# Minibinder design against a Terrabacteria phosphoesterase

The target is a phosphoesterase from the Terrabacteria group.

Target sequence: MKIGVLSDTHGDLSAWQAAWDRVLHDCDLVIHCGDILYHGPKFVPGPDYNPRELAAALNQLPIPVLFVKGNADSEVDTLVIEAPIQSPYLLAQIEGTRILATHGHLQPLEDLLSLAAKWKVDWLLTGHLHVPGVQLADGVRHLNPGSTTYPLSQKPELCVPTCAYIEDDTAIVVDLDRCEPLDL

Starting binder: MAPIVTASLNPDGKNPIFSFIDKGGKPVKTMAAKDLKLDDPDAIIKFMEESQEKLKKESVEEFLKKQ

Structure prediction before any mutation:
């Protein structure tokens, strides 16, 4: 079982295509941690900003895609994205693996870890920060896949477009420019 | 791959709504945990795990007729 994880695409079609071509096409399913279609007020959209075509691409995936709602998502997403967009939390049982996914904008990490422990999850997945990370916190494995589109890490070596996958209880974050695992 | 069992959680963790996602990534059916008299996290987890295992062997439609 290989689980693709990405977040914060913000409507950039070419960033999505890079994540798909380089990583996600080999996965059994994809989890998108929110901020799917819109650049929001904080970012200047690039030439490849295309929410309509990004939604069409996400609807045509040959594998399942699960969504959570981010702070830059809106009710109009449901007019163009066919799969459900879960809010505020998604609990998924994927064979022997249990995942709690949320965008991470509503609650501090401490509260998310408590919720993850209550539901005895293997993985907590978040987005929102645009900073990739993998950690073990309070017995819960926590992954942020970063952003495919607007990396915001204060560490230059981590300030690159990213997505991730989970395989064999291990998370790998991939530098999408170099097509290489990111050293975290 | 086997169908995916998901639950939407409210902030208070009460009365989740289950969704059963087929191989094509489409939700086939939803059910409230309340309608199954499931309000305890351990009971809900057990239901999700058992459902995932049963759905390896039968369709979501066949599984839900038995609930």
């Amino acid at each position: 079982m290989k689980i693709g994880v990405l977040s914060d695409t913000h409507g950039d079609l070419s960033a999505w295509q890079a994540a798909w071509d380089r990583v996600l096409h080999d996965c059994d399913l994809v989890i998108h941690c929110g901020d799917i279609l819109y650049h929001g007020p904080k970012f200047v959209p690039g030439p490849d900003y295309n929410p309509r075509e990004l939604a069409a691409a996400l609807n045509q995936l040959p594998i399942p895609v699960l969504f959570v709602k981010g702070n830059a998502d809106s009710e109009v997403d449901t007019l163009v994205i066919e799969a459900p967009i879960q809010s505020p939390y998604l609990l998924a049982q994927i064979e022997g693996t249990r995942i709690l996914a949320t965008h991470g904008h509503l609650q501090p990490l401490e509260d998310l870890l408590s919720l993850a422990a209550k539901w005895k999850v293997d993985w907590l997945l978040t987005g929102h920060l645009h900073v990739p990370g993998v950690q073990l916190a309070d017995g819960v494995r926590h992954l942020n896949p970063g952003s495919t589109t607007y990396p915001l890490s204060q560490k230059p070596e981590l300030c690159v477009p990213t997505c991730a996958y989970i395989e064999d209880d291990t998370a790998i974050v991939v530098d999408l420019d170099r097509c290489e695992p990111l050293d975290l | 791959m086997a169908p995916i069992v998901t639950a939407s959680l409210n902030p208070d963790g009460k009365n989740p709504i289950f969704s059963f996602i087929d191989k094509g990534g489409k939700p086939v059916k939803t059910m409230a945990a309340k309608d199954l008299k499931l309000d305890d996290p351990d009971a809900i987890i057990k239901f999700m795990e058992e459902s995932q295992e049963k759905l390896k062997k039968e369709s979501v439609e066949e599984f839900l007729k038995k609930q």

All structures and binding effects here are computed predictions, not measurements.

Round 1. Consider I4N, P11K and D12R together, which are predicted to hurt binding greatly. In the starting design, binder I4 rests against target P64, binder P11 against target P88, and binder D12 grazes target K118. The variant yields no reliable pose, so its contacts cannot be read. Losing nonpolar packing may contribute, but no single mutation can be blamed. The start remains the incumbent.

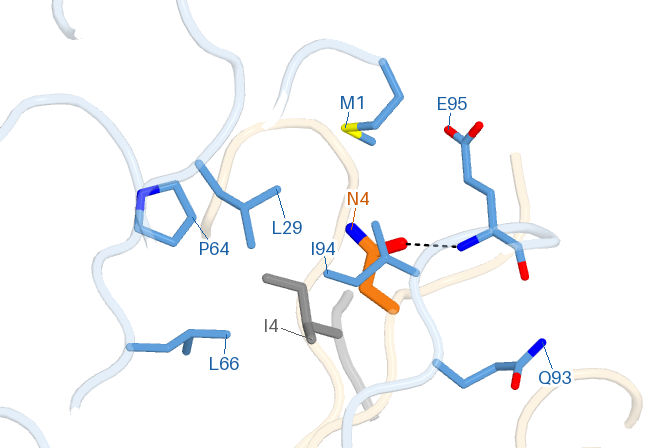
Close-up of I4N near target P64, L66, Q93 and I94, with the old side chain gray, the new one orange and target residues blue. Here and below, any dashes link polar atoms that lie close in one sampled model; the discussion ignores those that don't recur across predictions.

Round 2. The binder carrying L9F roughly matches the incumbent in predicted binding. L9, on the binder's first strand, packs against target Y89, L91 and W119. Phenylalanine keeps these hydrophobic partners but loses the backbone hydrogen bond to Y89, so the larger ring appears to fit without offering an advantage. It is not kept.

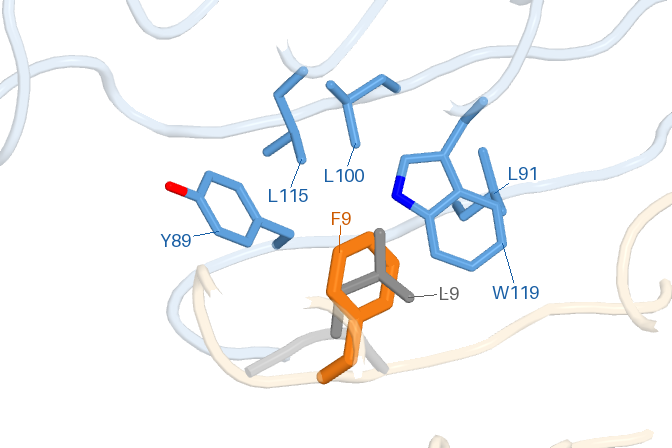
Close-up of L9F with target Y89, L91, L100, L115 and W119.

Round 3. Following I44V, the target is expected to be bound better than by the incumbent. Both side chains pack against target W119 from the binder's helix, and binder P16 now reaches W119 too. Valine is one carbon smaller, which may let the P16 loop settle against the tryptophan. This design becomes the incumbent.

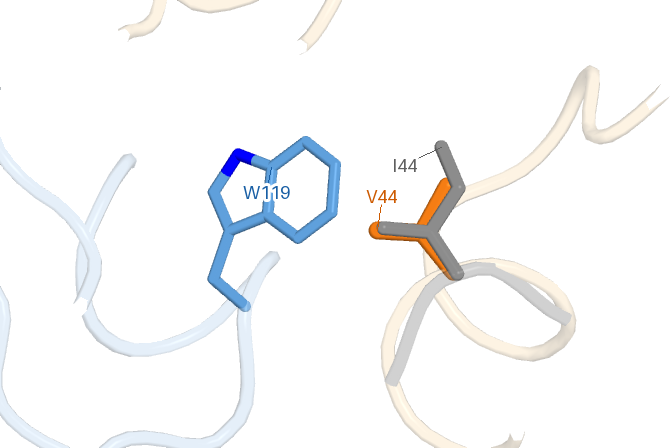
Close-up of I44V with target W119.

Round 4. Should L9F be made on this new background, predicted recognition deteriorates sharply. F9 touches target Y89, L100 and W119, but again lacks the backbone bond to Y89. Despite gains elsewhere along the strand, target W119 loses its packing with binder P16 and a hydrogen bond from the backbone of binder G13. The ring plausibly crowds the arrangement around W119 that accompanies V44, which would explain why it was tolerated before. L9 stays.

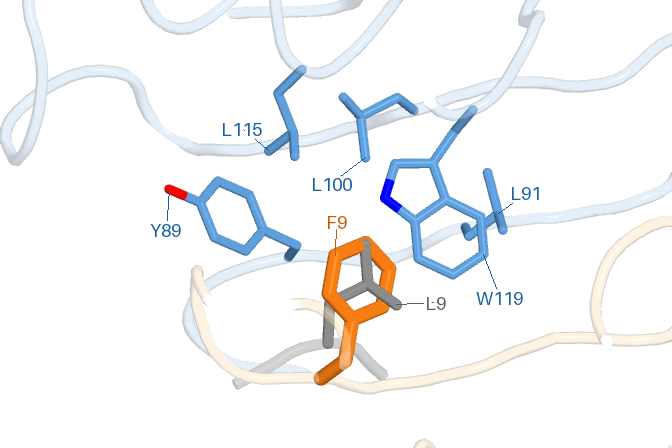
Close-up of L9F with target Y89, L91, L100, L115 and W119.

Round 5. With S8E, G25S and K57T, predicted binding goes up. Binder S8 only brushes target Q86 and Y89, whereas the longer E8 packs against Q86 and S87 and hydrogen-bonds to the S87 backbone. In a binder loop, S25 adds a hydroxyl that glycine lacks, bonding to the backbone of target V65. Position 57 has no stable target contact either way. Binder T6 also gains target A92, and binder K26 gains target E82. The new hydrogen bonds are a plausible cause, though the credit is shared. All three mutations enter the incumbent.

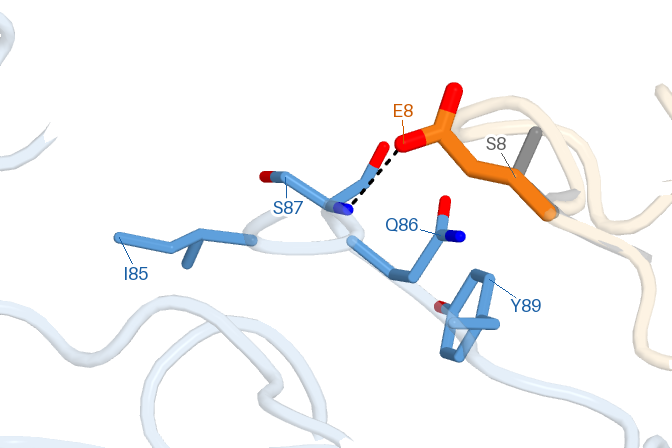
Close-up of S8E with target I85, Q86, S87 and Y89.

Round 6. Next is F20Y, which is predicted to hurt binding. Neither residue, on the binder's second strand, makes lasting contact with the target. Binder T6 and E8 gain hydrogen bonds to target Q86, but binder G13 and P16 let go of target W119. The added hydroxyl may act indirectly, by disturbing the binder's own packing. F20 stays.

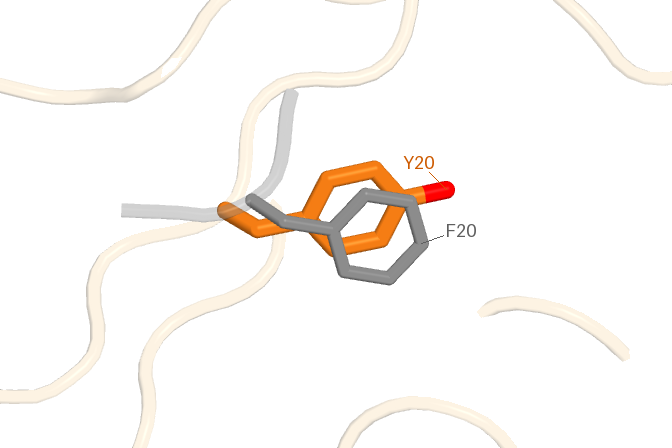
Close-up of F20Y, with no target residue near enough to be drawn.

Round 7. The binder carrying A2K, F20Y and Q52V underperforms the incumbent in predicted binding. K2 turns an idle position into a salt bridge with target E95, while the shorter V52, on the helix, loses E95 and retains target Q93. Y20 remains away from the target, and the bond from binder G13 to target W119 disappears again. F20Y is unfavorable alone, so the effects of the other two are unresolved. None is kept.

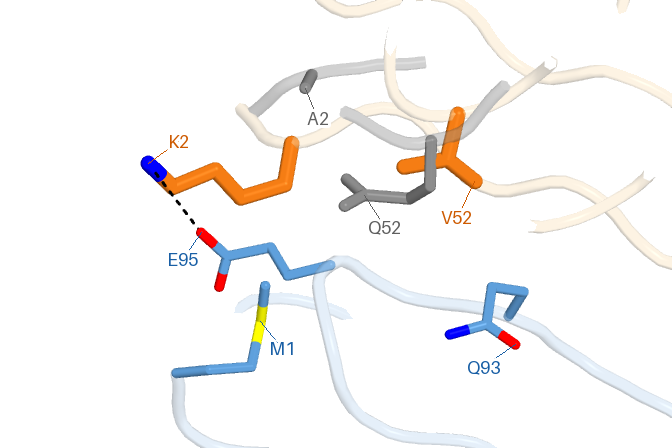
Close-up of Q52V and A2K with target M1, Q93 and E95.

Round 8. Following N10P, the target is expected to be bound worse than by the incumbent. Binder N10 lies lightly against target P88 and Y89, and proline makes similarly slight contact with S87 and P88. Proline restricts the backbone and removes an amide hydrogen, which may distort the end of the strand. Consistent with this, G13 and P16 in the following loop lose target W119. N10 stays.

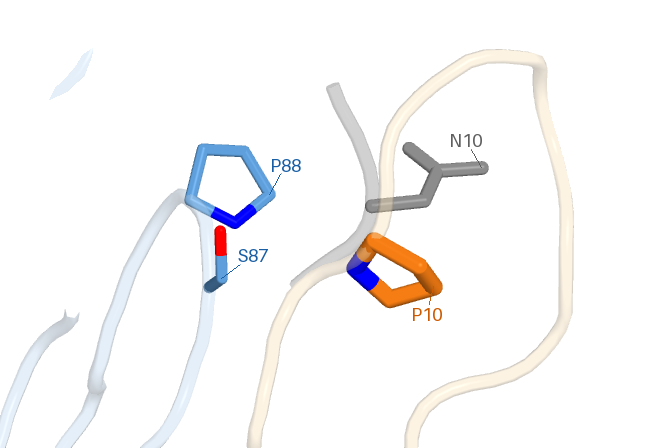
Close-up of N10P with target S87 and P88.

Round 9. Should E49V be made, predicted recognition continues about unaltered. On the binder's helix, E49 packs against target Q93 and forms a salt bridge with target R98. Valine keeps only the packing, suggesting that the charge pair contributes little overall. The incumbent is unchanged.

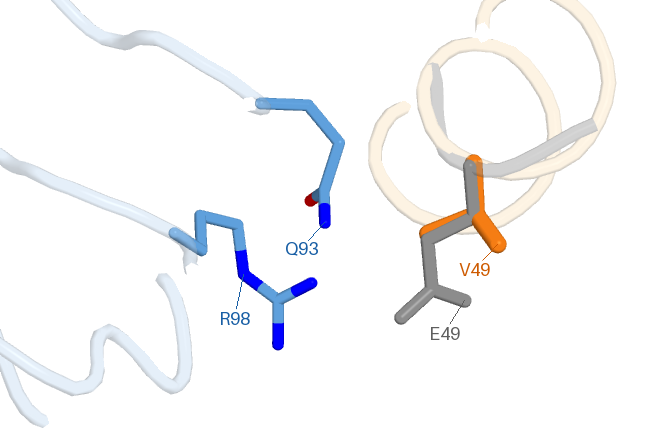
Close-up of E49V with target Q93 and R98.

Round 10. With P11K, predicted binding stays roughly put. The packing of binder P11 against target P88 gives way to glancing contacts with P88, Y89 and Q107. This loop position appears tolerant, and P11K alone is unlikely to explain round 1. P11 is retained.

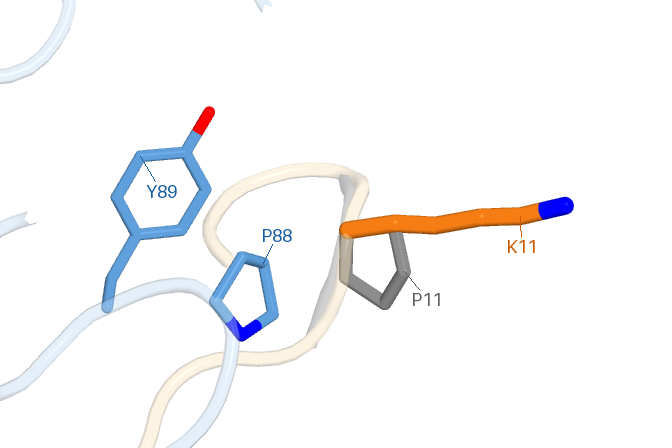
Close-up of P11K with target P88 and Y89.

Round 11. Consider A2K, N10P and F20Y together, which are predicted to hurt binding greatly. This time K2 finds no steady partner, nor does Y20, and P10 only skims target S87 and P88. Binder G13 and P16 lose target W119, and binder S25 loses its bond to target V65. The individual penalties of N10P and F20Y may be adding up. None is kept.

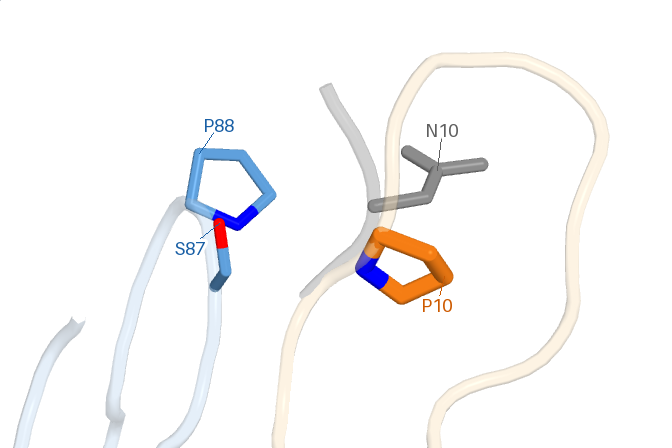
Close-up of N10P with target S87 and P88.

Round 12. The binder carrying A7G, E8I and K14F falls far below the incumbent in predicted binding. G7 preserves the backbone bond to target L91, though glycine generally makes strands less stable. I8 still touches target Q86 but cannot replace glutamate's bond to S87. F14 trades lysine's faint contact with target K118 for packing on W119, apparently too little to compensate. The incumbent stands.

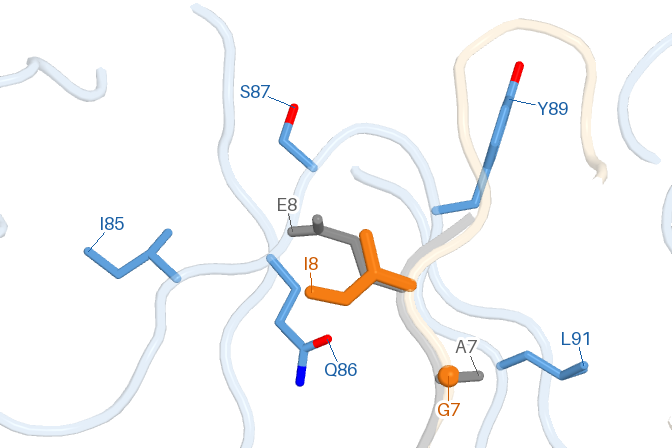
Close-up of E8I and A7G with target I85, Q86, S87, Y89 and L91.

Round 13. Following V5I, E8L and S19G, the target is expected to be bound worse than by the incumbent. The pose shifts. Binder position 5 gives up its backbone bond to target Q93 and packs against L29, P64 and I94. L8 leaves target Q86 and S87 to pair with the L91 backbone, while G19 loses serine's light touch on Q86. The strand seems to have slipped into a less favorable register. None is kept.

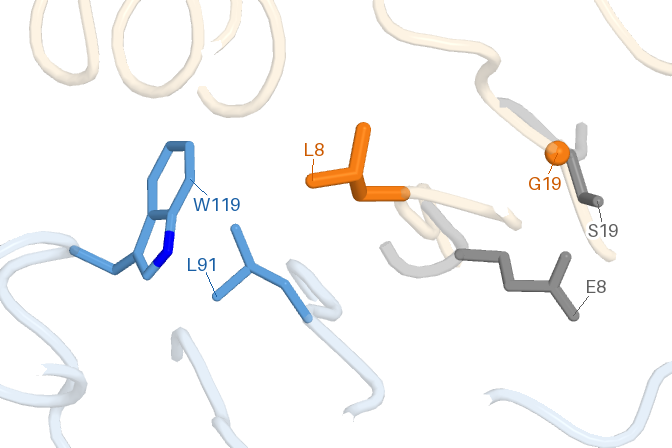
Close-up of E8L and S19G with target L91 and W119, the old binder laid onto the new pose.

Round 14. Should E8S, S25G and Q52L be made, predicted recognition deteriorates sharply. The first two restore starting residues and remove the hydrogen bonds to target S87 and V65. L52 keeps target E95 but loses Q93, and binder G13 releases target W119. This supports the value of E8 and S25 without separating them from Q52. The incumbent stands.

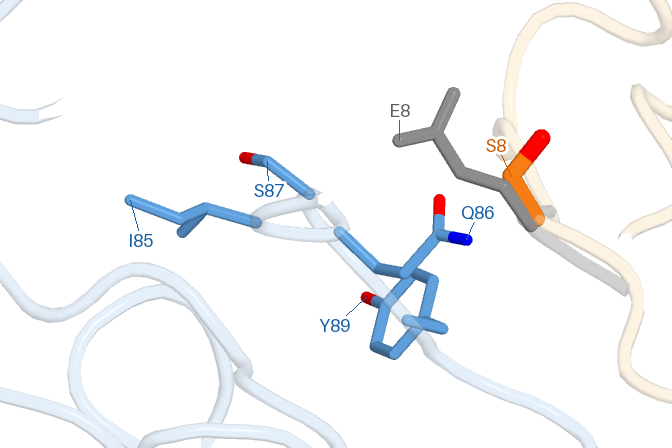
Close-up of E8S with target I85, Q86, S87 and Y89.

Round 15. With E8L alone, predicted binding goes far down. Leucine only grazes target Q86, S87 and Y89, and its side chain cannot hydrogen-bond to the S87 backbone. Binder G13 and P16 also lose target W119. This isolates position 8 and suggests that it needs a polar group with enough reach. E8 stays.

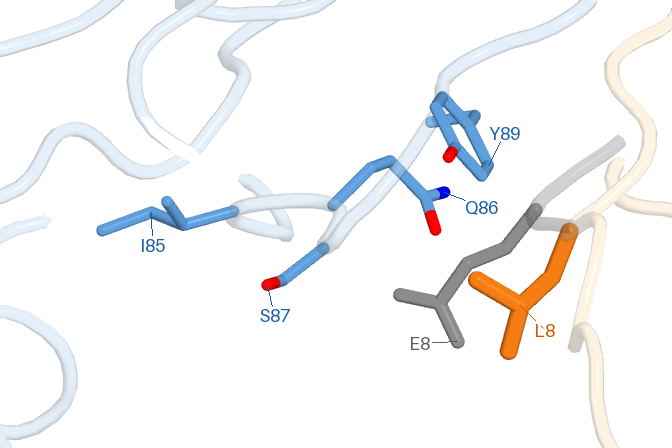
Close-up of E8L with target I85, Q86, S87 and Y89.

The best design is the incumbent from round 5, carrying S8E, G25S, I44V and K57T. Its modelled interface is confident, and its predicted binding is far better than that of the start.

Final binder: MAPIVTAELNPDGKNPIFSFIDKGSKPVKTMAAKDLKLDDPDAVIKFMEESQEKLKTESVEEFLKKQ

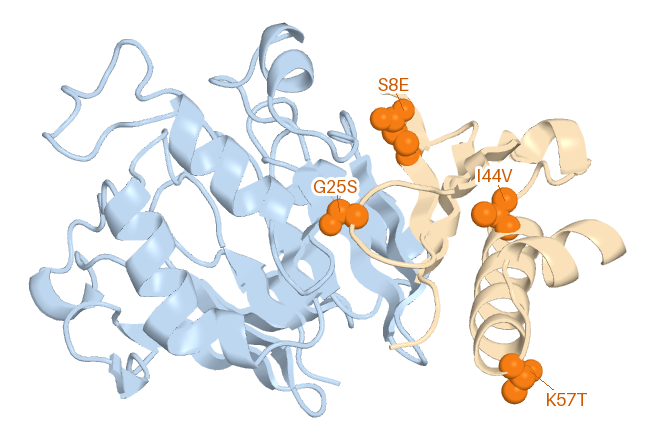
The final complex, with the target pale blue, the binder pale orange and side chains that differ from the start shown as orange spheres.

The predictions favor a binder strand held in register, with V5, A7 and L9 making backbone bonds to target Q93, L91 and Y89. They favor glutamate at binder position 8 to reach the target S87 backbone and, less certainly, serine at 25 for the V65 backbone. Around target W119, they favor modest hydrophobic side chains, leucine at 9 and valine at 44, alongside binder P41, I45 and the loop bearing G13 and P16. Binder P11 and E49 appear more negotiable.

The changes to avoid are leucine at binder position 8 (and probably isoleucine or serine), phenylalanine at 9 when V44 is present, proline at 10 and tyrosine at 20. Many variants with weaker predicted binding loosen the loop's hold on target W119, and new contacts elsewhere do not make up the difference.